# Tuning an antibody against a plasmid stabilization protein

The target is a plasmid stabilization protein from Mycobacteriaceae.

Target sequence: MALAFHPEAAQRWTSLCSSTQPYERAVREAVAAVLRRLDSDPQRHRVGAIQFTTTPTVWAQTVAVDEGADWVIIWTVDNATEIRILRIEPAPSL

Starting antibody Fv, with VH and VL each numbered sequentially: VH: QITLKESGPTLVKPTQTLTLTCTVSGFSLESYLVNWIRQPPGKALEWLGVILYDGSPVYNAAFMSRLTITKDNSKNQVVLTMNNMDPVDTATYYCARLYVSPYFFRLDYWGQGTLVTVSS VL: DIQMTQSPSSLSASVGDRVTITCKASQDISTNLAWYQQKPGKAPKLLIYDASKRYTGVPDRFSGSGYGTDFTFTISSLQPEDIATYFCQQSESLPFTFGQGTKLEIK

Co-folded model of the target and the binder:
Amino acid sequence: MALAFHPEAAQRWTSLCSSTQPYERAVREAVAAVLRRLDSDPQRHRVGAIQFTTTPTVWAQTVAVDEGADWVIIWTVDNATEIRILRIEPAPSL
Amino acid sequence: QITLKESGPTLVKPTQTLTLTCTVSGFSLESYLVNWIRQPPGKALEWLGVILYDGSPVYNAAFMSRLTITKDNSKNQVVLTMNNMDPVDTATYYCARLYVSPYFFRLDYWGQGTLVTVSS
Amino acid sequence: DIQMTQSPSSLSASVGDRVTITCKASQDISTNLAWYQQKPGKAPKLLIYDASKRYTGVPDRFSGSGYGTDFTFTISSLQPEDIATYFCQQSESLPFTFGQGTKLEIK
Repeated sequence: MALAFHPEAAQRWTSLCSSTQPYERAVREAVAAVLRRLDSDPQRHRVGAIQFTTTPTVWAQTVAVDEGADWVIIWTVDNATEIRILRIEPAPSL
Repeated sequence: QITLKESGPTLVKPTQTLTLTCTVSGFSLESYLVNWIRQPPGKALEWLGVILYDGSPVYNAAFMSRLTITKDNSKNQVVLTMNNMDPVDTATYYCARLYVSPYFFRLDYWGQGTLVTVSS
Repeated sequence: DIQMTQSPSSLSASVGDRVTITCKASQDISTNLAWYQQKPGKAPKLLIYDASKRYTGVPDRFSGSGYGTDFTFTISSLQPEDIATYFCQQSESLPFTFGQGTKLEIK
């Protein structure tokens, strides 16, 4: 399956790619690792992810980042041929 | 058909403010990003900034103190404002569409550009 | 910012020749590199993106390769209409940065 961005995810990714802050660079690298895993093994989109049975069904995975807030990547599978990344965002503070 | 076209003054005096408008057709500014890029005569292209989907800009740090990029989705327009122009800012100014995917960034459609000359 | 160093700055070749232009990035950019053709007075035209992928409608005589910091652009058999300036652009990070260009002329 191929990956694609929803506009909100594309916007966040573009912002991460423009940052010189060490924390945001680490976020970018951690997010990139998840995206590579999703791209290389589409059946693994369910491993280590939380599934929400919404319409459409979505998956979420926490991205751990040293020395800062964790992030989350949210995606859906579209027509069994595409993984659409819906959001890339900071996890809520607790 | 996807098109971008730059419009605005072609001659500006030093210290004046430049305002250029990029008018787009064939795509929505709610779904695609538009960049401003300039090319001084005989020199490399310089990326100035991009306007994001929600209207927030990302600027090249070298220009951010003088640069404002805004958009109006309903008018299909992206506006570049650059303060305190200097003769070294003489360049052809382009707007270009950015395609963003998890795999790559791609500047796939460019306007024809407009030459802005800054001289007294 | 990522610096792009392009060579040669100018090149003269005959129709039918194989032409090679190189681009070096100041840091690892993986495959995040594009090649453009620019004719005098015209906007840049995208030829190659993601280091090696030809954009729609680009003739197959144009190709790109490379990974990391060293990239190559090749015209397999130079045609008269290929007279232009060619330049690379990294897309690993913003701000996007461009090579100074290679002016290609026909002997």

Every structure and every effect on binding here is a computed prediction, not a measurement.

## Trial 1

Q: Is VH V58N predicted to weaken or strengthen the starting design's grip on the target?

A: To weaken it greatly. VH V58, in CDR-H2, only grazes target S18, yet with asparagine the antibody cannot be placed reliably on the target. So slight a contact does not explain the loss. The starting design stays.

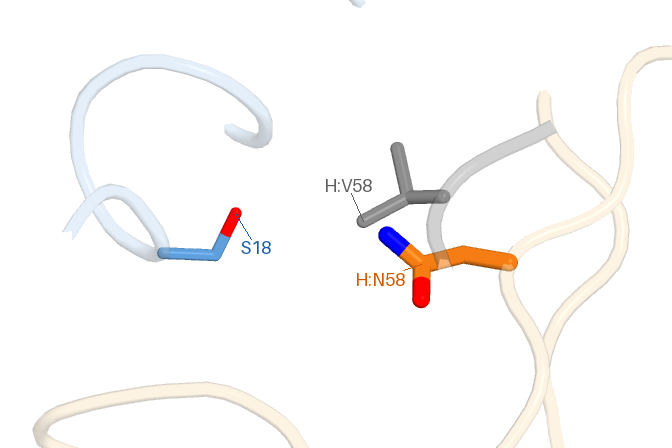
VH V58N beside target S18, with the old side chain gray, the new one orange and target residues blue. Throughout, dashed lines are the polar contacts of just the one model drawn; some don't hold up in repeat predictions, and the text doesn't count them.

## Trial 2

Q: Imagine the starting design with only VL E92Y changed. How would its affinity compare?

A: Predicted affinity is higher. In CDR-L3, VL E92 forms a salt bridge and a backbone hydrogen bond with target R28. Tyrosine keeps the backbone bond, packs against that arginine and hydrogen-bonds to target E29. Removing a negative charge near this glutamate may also help. The variant becomes the best design so far.

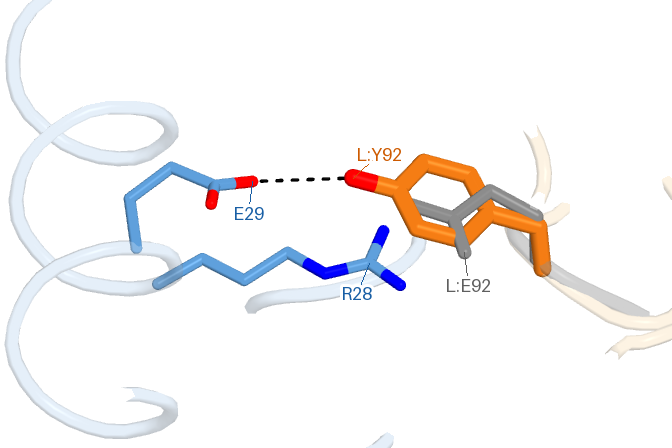
VL E92Y with target R28 and E29.

## Trial 3

Q: If we swap in VH V100T, does the binder hold on any differently from the best design so far?

A: Yes, it is predicted to lose much of its hold. VH V100, in CDR-H3, rests against target F5 and A10, while the threonine variant has no dependable binding arrangement. The two side chains are similar in shape, so this greasy patch probably disfavors the hydroxyl. Valine stays.

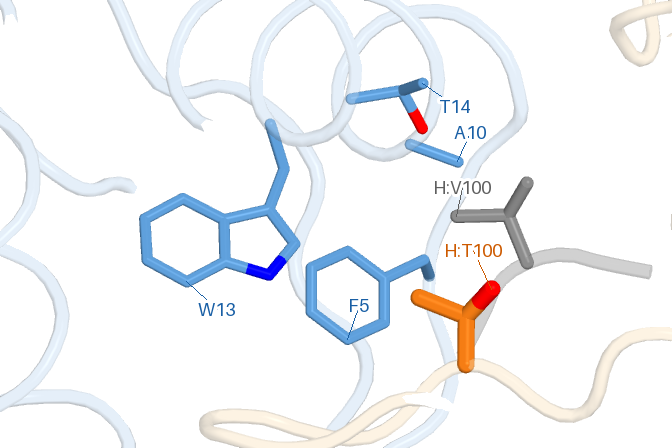
VH V100T with target F5, A10, W13 and T14.

## Trial 4

Q: Relative to the best design so far, is the VH P102W plus VH F105K variant tighter or looser?

A: Far looser, by prediction. In CDR-H3, VH P102 lies against target strand residues L3, A4 and F5, and VH F105 against target helix residues T14 and C17. The mutant complex is too uncertain to interpret. Added bulk, added charge or both could be responsible, and neither mutation is kept.

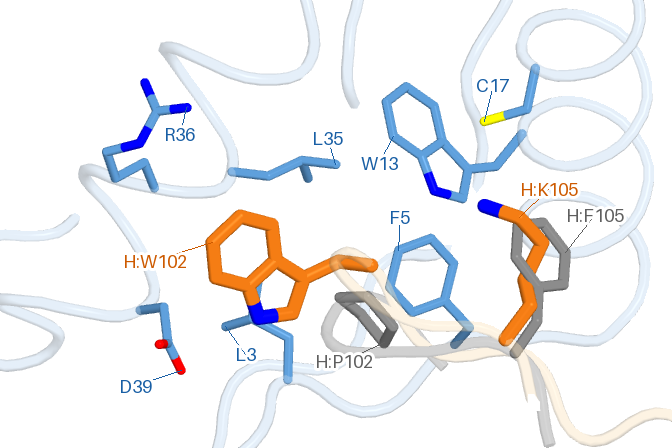
VH P102W and VH F105K amid target residues including L3, F5, W13 and C17.

## Trial 5

Q: Does VL L94Y weaken or strengthen the grip of the best design so far?

A: It sharply weakens the predicted grip. VL L94, in CDR-L3, nestles against target T14, C17 and S18, and its backbone hydrogen-bonds to the cysteine's backbone. Tyrosine yields no trustworthy placement, perhaps because a rigid ring fits this helix surface poorly. Leucine stays.

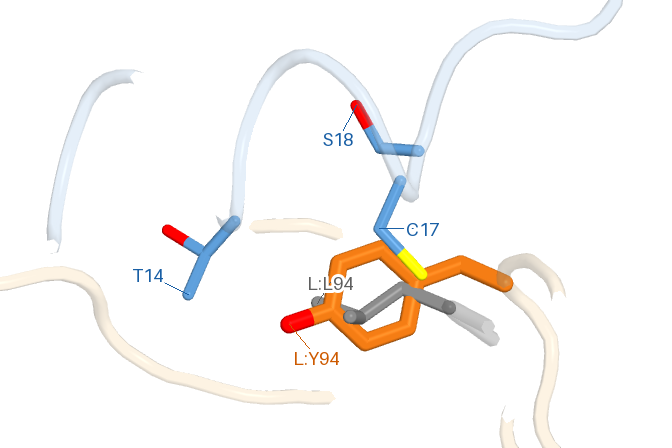
VL L94Y with target T14, C17 and S18.

## Trial 6

Q: Picture the best design so far with VH P102A and VL S93T. How would its affinity compare?

A: Computed affinity is much lower. Alanine removes the proline ring that meets the target strand, while threonine enlarges a CDR-L3 serine that only brushes target C17 and R28. Proline's closer involvement makes its loss the likelier cause, but the mutations come together and the resulting structure is uncertain. Both are dropped.

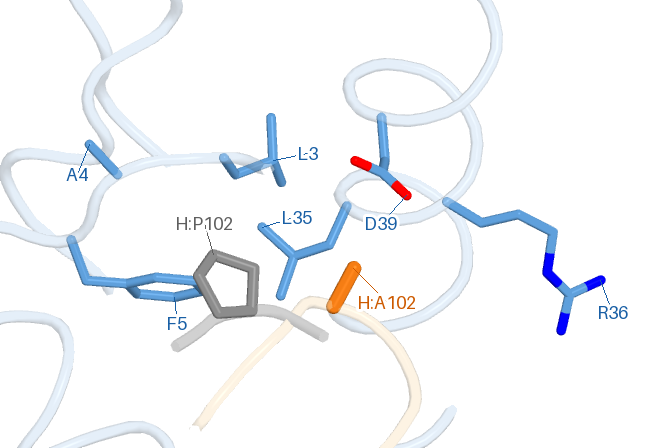
VH P102A with target residues including L3, A4 and F5.

## Trial 7

Q: If we swap VH Y103L into the best design so far, does its hold change?

A: Yes, it is predicted to hold on better. VH Y103, in CDR-H3, hydrogen-bonds to target D39 and the backbone of target L3. Leucine gives up those bonds but still packs against both residues. Meanwhile, VH P102 gains packing with target L35, and VL L94 loses it with target C17.

A smaller side chain may let the loop settle more snugly, and hydrogen bonds can be worth little when water offers the same. VH Y103L is carried forward with VL E92Y.

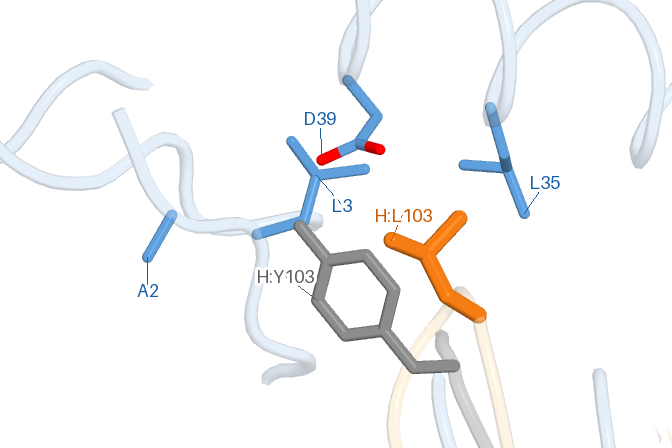
VH Y103L with target A2, L3, L35 and D39.

## Trial 8

Q: Relative to the best design so far, is the VH D54A plus VL P95R variant tighter or looser?

A: Tighter, as modelled. In CDR-H2, alanine gives up aspartate's hydrogen bonds to target Q11 and scarcely reaches it. In CDR-L3, arginine replaces a proline with no lasting target contact, hydrogen-bonding to the backbone of target S18 and lying against target T20.

Packing shifts elsewhere too: VH L33 and VH V100 meet target T14, and VH V58 meets target S18, while VH L52 leaves target Q11 and T14, and VH Y53 leaves target P7. Arginine's reach may help, but neither mutation can be credited alone. Both are carried forward.

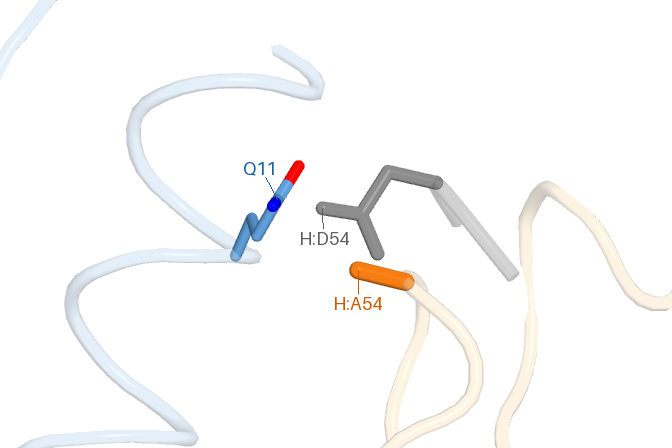
VH D54A beside target Q11.

## Trial 9

Q: Would VL S91T weaken or strengthen the grip of the best design so far?

A: Neither; the predicted grip is essentially unchanged. Neither serine nor threonine makes sustained target contact at this CDR-L3 position, so the extra methyl group probably has little to act on. Serine stays.

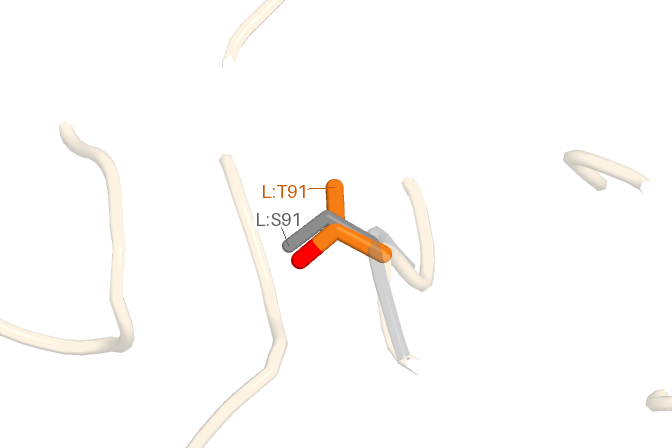
VL S91T, with no target residue near enough to be drawn.

## Trial 10

Q: Imagine a binder differing from the best design so far only by VH P102R. How would its affinity compare?

A: Expected affinity is far lower. Proline packs against target L3, A4, F5 and L35, whereas arginine merely skims target A2, L3 and F5. VH V100 also loses target F5, and VH L103 shifts from target L3 toward L35 and R36. A long, charged side chain seems ill suited to this hydrophobic patch, and proline stays.

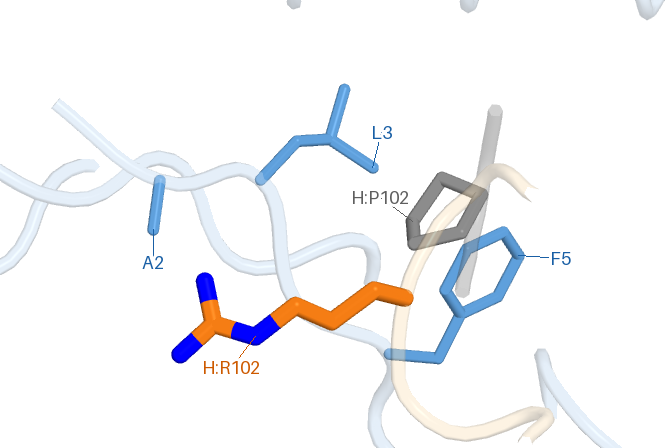
VH P102R with target A2, L3 and F5, the old binder overlaid on the new pose.

## Trial 11

Q: If we swap VH F105Y and VL L94M into the best design so far, does it hold on any differently?

A: Yes, its predicted hold is much weaker. Tyrosine keeps phenylalanine's contact with target C17 but loses target W13. Methionine preserves leucine's contacts, while VH L33 loses target T14. The added hydroxyl may be unwelcome beside the tryptophan, though methionine could share the blame. Neither is kept.

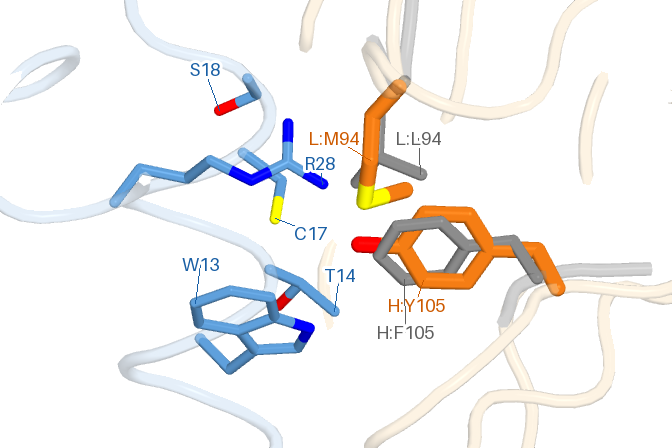
VL L94M and VH F105Y with target W13, T14, C17, S18 and R28.

## Trial 12

Q: Against the best design so far, is the VH P102M plus VH L103W variant tighter or looser?

A: It is predicted to be far looser. Methionine loses proline's contact with target A4, and tryptophan trades target L3 for L35 and R36. VH V100 loses target F5, and VH F105 loses target W13. The bulkier pair may push CDR-H3 off the strand, outweighing new CDR-H2 backbone hydrogen bonds to target Q11. Both mutations are dropped.

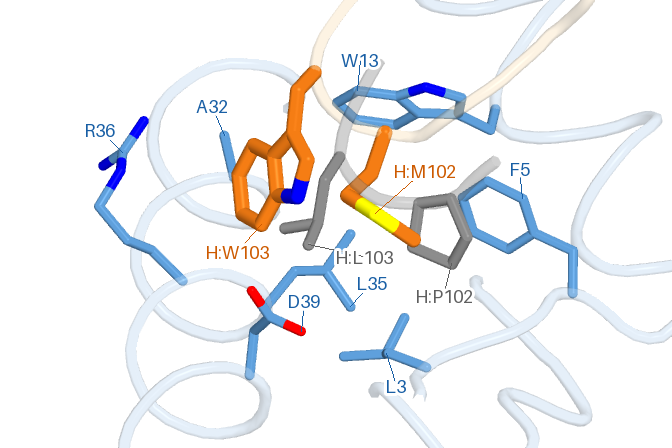
VH P102M and VH L103W amid target residues including L3, F5, L35, R36 and D39.

## Trial 13

Q: Can you tell whether VL L94N weakens or strengthens the grip of the best design so far?

A: It weakens the computed grip. Asparagine keeps the backbone bond to target C17 and adds hydrogen bonds to the backbones of target T14 and S18. However, it stops packing against target T14 and C17, and VH F105 loses target W13. The polar bonds apparently do not replace leucine's fit, so leucine stays.

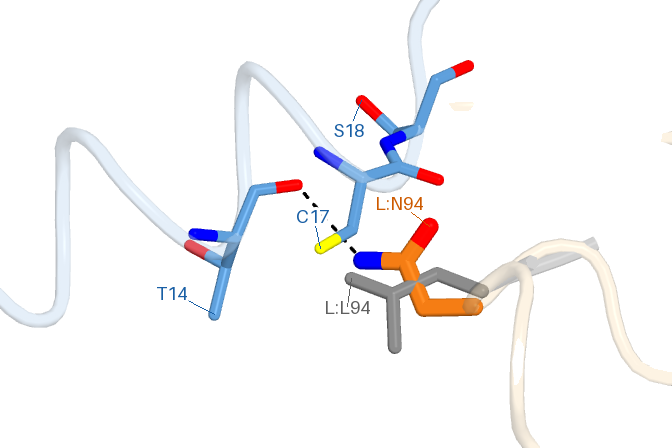
VL L94N with target T14, C17 and S18.

## Trial 14

Q: Suppose the best design so far carries VH V100D. How would its affinity compare?

A: Predicted affinity is much lower. Valine packs against target F5 and T14, but aspartate finds no stable contact. VH P102 loses target A4 and L35, and VH L103 loses target L3, although backbone hydrogen bonds form to target Q11 and W13. As with threonine, polarity seems costly here. Valine stays.

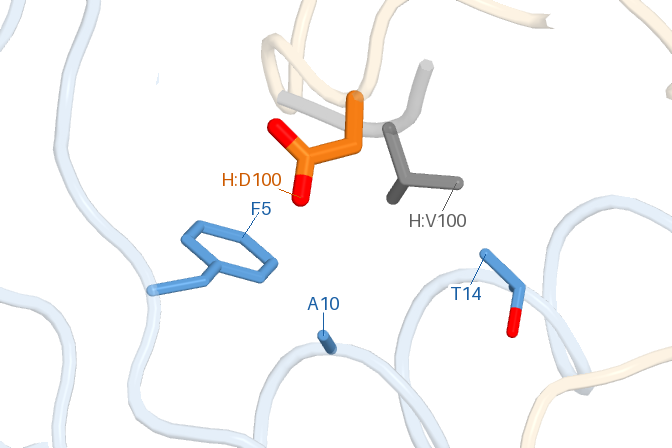
VH V100D with target F5, A10 and T14.

## Trial 15

Q: With VL L94H swapped in, does the best design so far hold on any differently?

A: Yes, it loses much of its modelled hold. Histidine touches the same target residues as leucine and keeps the backbone bond, while packing against target T14 passes from VH V100 to VH L52. The contacts do not explain so large a drop, though the tyrosine result also suggests that rings fit poorly. Leucine stays.

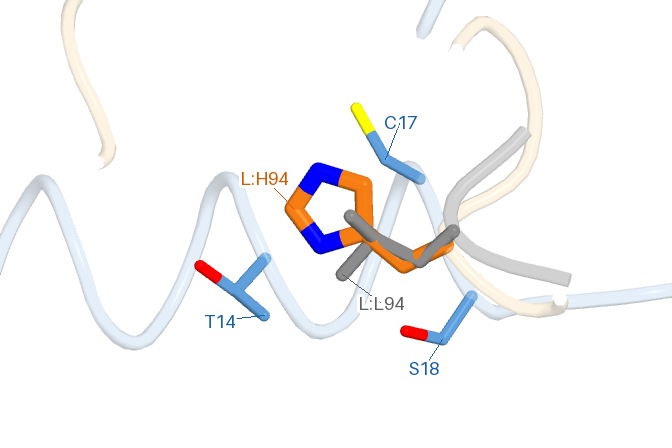
VL L94H with target T14, C17 and S18.

## Trial 16

Q: Relative to the best design so far, is the VH S101V variant tighter or looser?

A: Looser, by prediction. Both side chains at this CDR-H3 position only graze target F5 and W13. Elsewhere, VH L103 moves from target L3 to A32, L35 and R36, VH L33 loses target T14, and VL L94 stops packing against target C17. Branched valine may act indirectly by reshaping the loop. Serine stays.

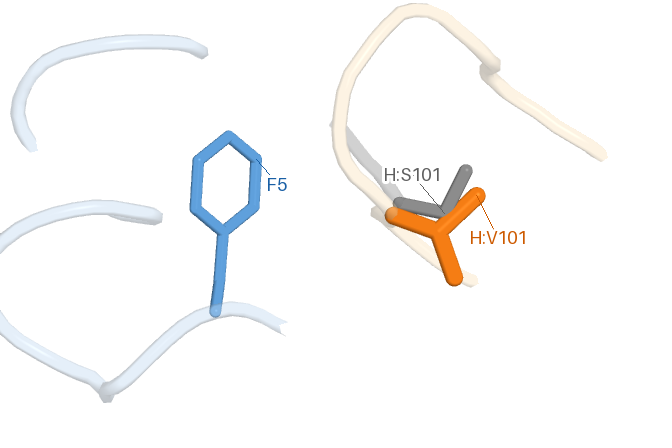
VH S101V beside target F5.

## Trial 17

Q: Does VL Q27E weaken or strengthen the grip of the best design so far?

A: Neither; the expected grip is about the same. Glutamine in CDR-L1 lightly touches target R25, and glutamate forms a salt bridge with it. The attraction may only just repay the cost of pulling the charges away from water. The mutation is not kept.

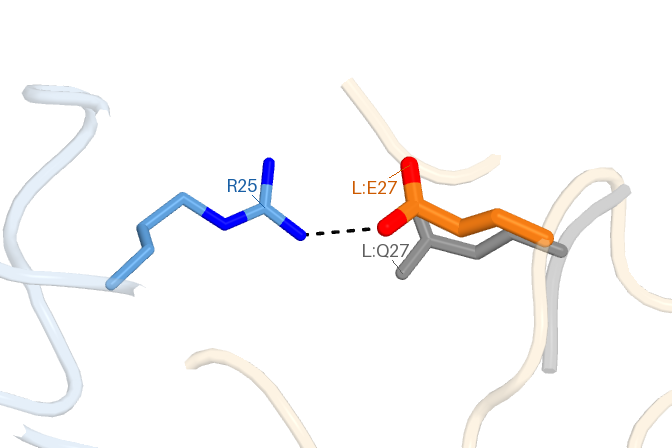
VL Q27E beside target R25.

## Trial 18

Q: Imagine the best design so far with only VH P102I changed. How would its affinity compare?

A: Computed affinity is far lower. Isoleucine retains packing with target L3, F5 and L35 and adds a backbone hydrogen bond to target W13, but loses target A4. VH L103 also loses target L3, and VH F105 loses target W13. Hydrophobicity alone seems insufficient, and proline's ring probably sets the loop's shape. Proline stays.

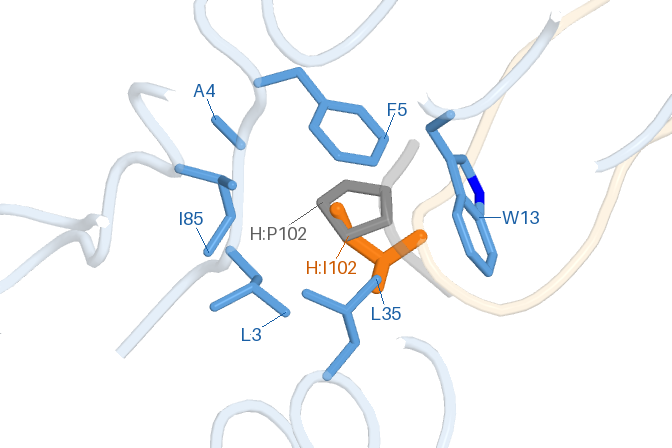
VH P102I with target L3, A4, F5, W13, L35 and I85.

## What this target wants from a binder

The best design overall comes from trial 8 and carries VH D54A, VH Y103L, VL E92Y and VL P95R. It is predicted to bind far better than the starting design, with a confidently modelled interface.

Final sequence: VH: QITLKESGPTLVKPTQTLTLTCTVSGFSLESYLVNWIRQPPGKALEWLGVILYAGSPVYNAAFMSRLTITKDNSKNQVVLTMNNMDPVDTATYYCARLYVSPLFFRLDYWGQGTLVTVSS VL: DIQMTQSPSSLSASVGDRVTITCKASQDISTNLAWYQQKPGKAPKLLIYDASKRYTGVPDRFSGSGYGTDFTFTISSLQPEDIATYFCQQSYSLRFTFGQGTKLEIK

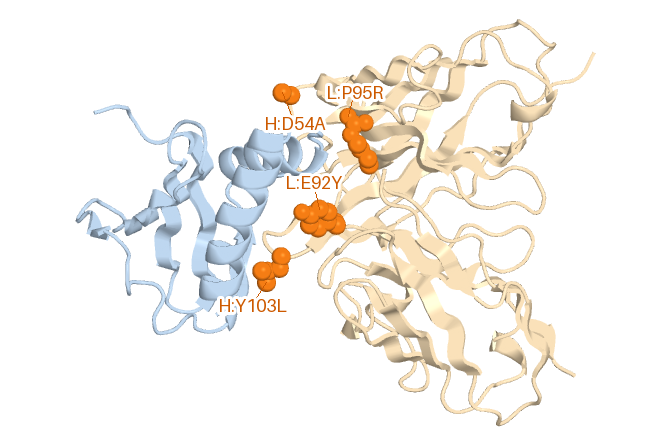
The whole final complex, with the target pale blue, the binder pale orange and side chains that differ from the start as orange spheres.

The predictions favor an interface carried mainly by CDR-H3 and CDR-L3. Against the target strand from L3 to F5, they favor compact, nonpolar side chains: valine at VH 100, proline at VH 102 and leucine rather than tyrosine at VH 103, with a small serine at VH 101. Phenylalanine at VH 105 covers target W13 and C17, though its replacements are tested only alongside other mutations.

In CDR-L3, they favor tyrosine at VL 92 against target R28 and E29, and leucine at VL 94 against target T14, C17 and S18. Arginine at VL 95, reaching target S18 and T20, is favored together with alanine at VH 54. VH L33 and VH Y53 add packing around target T14, and valine is strongly preferred to asparagine at VH 58.

The predictions argue against polar side chains at VH 100, replacing proline at VH 102, rings or asparagine at VL 94, and mutations that draw VH L103 away from target L3. On this surface, an extra hydrogen bond or salt bridge does not by itself improve predicted binding, especially when it costs close packing.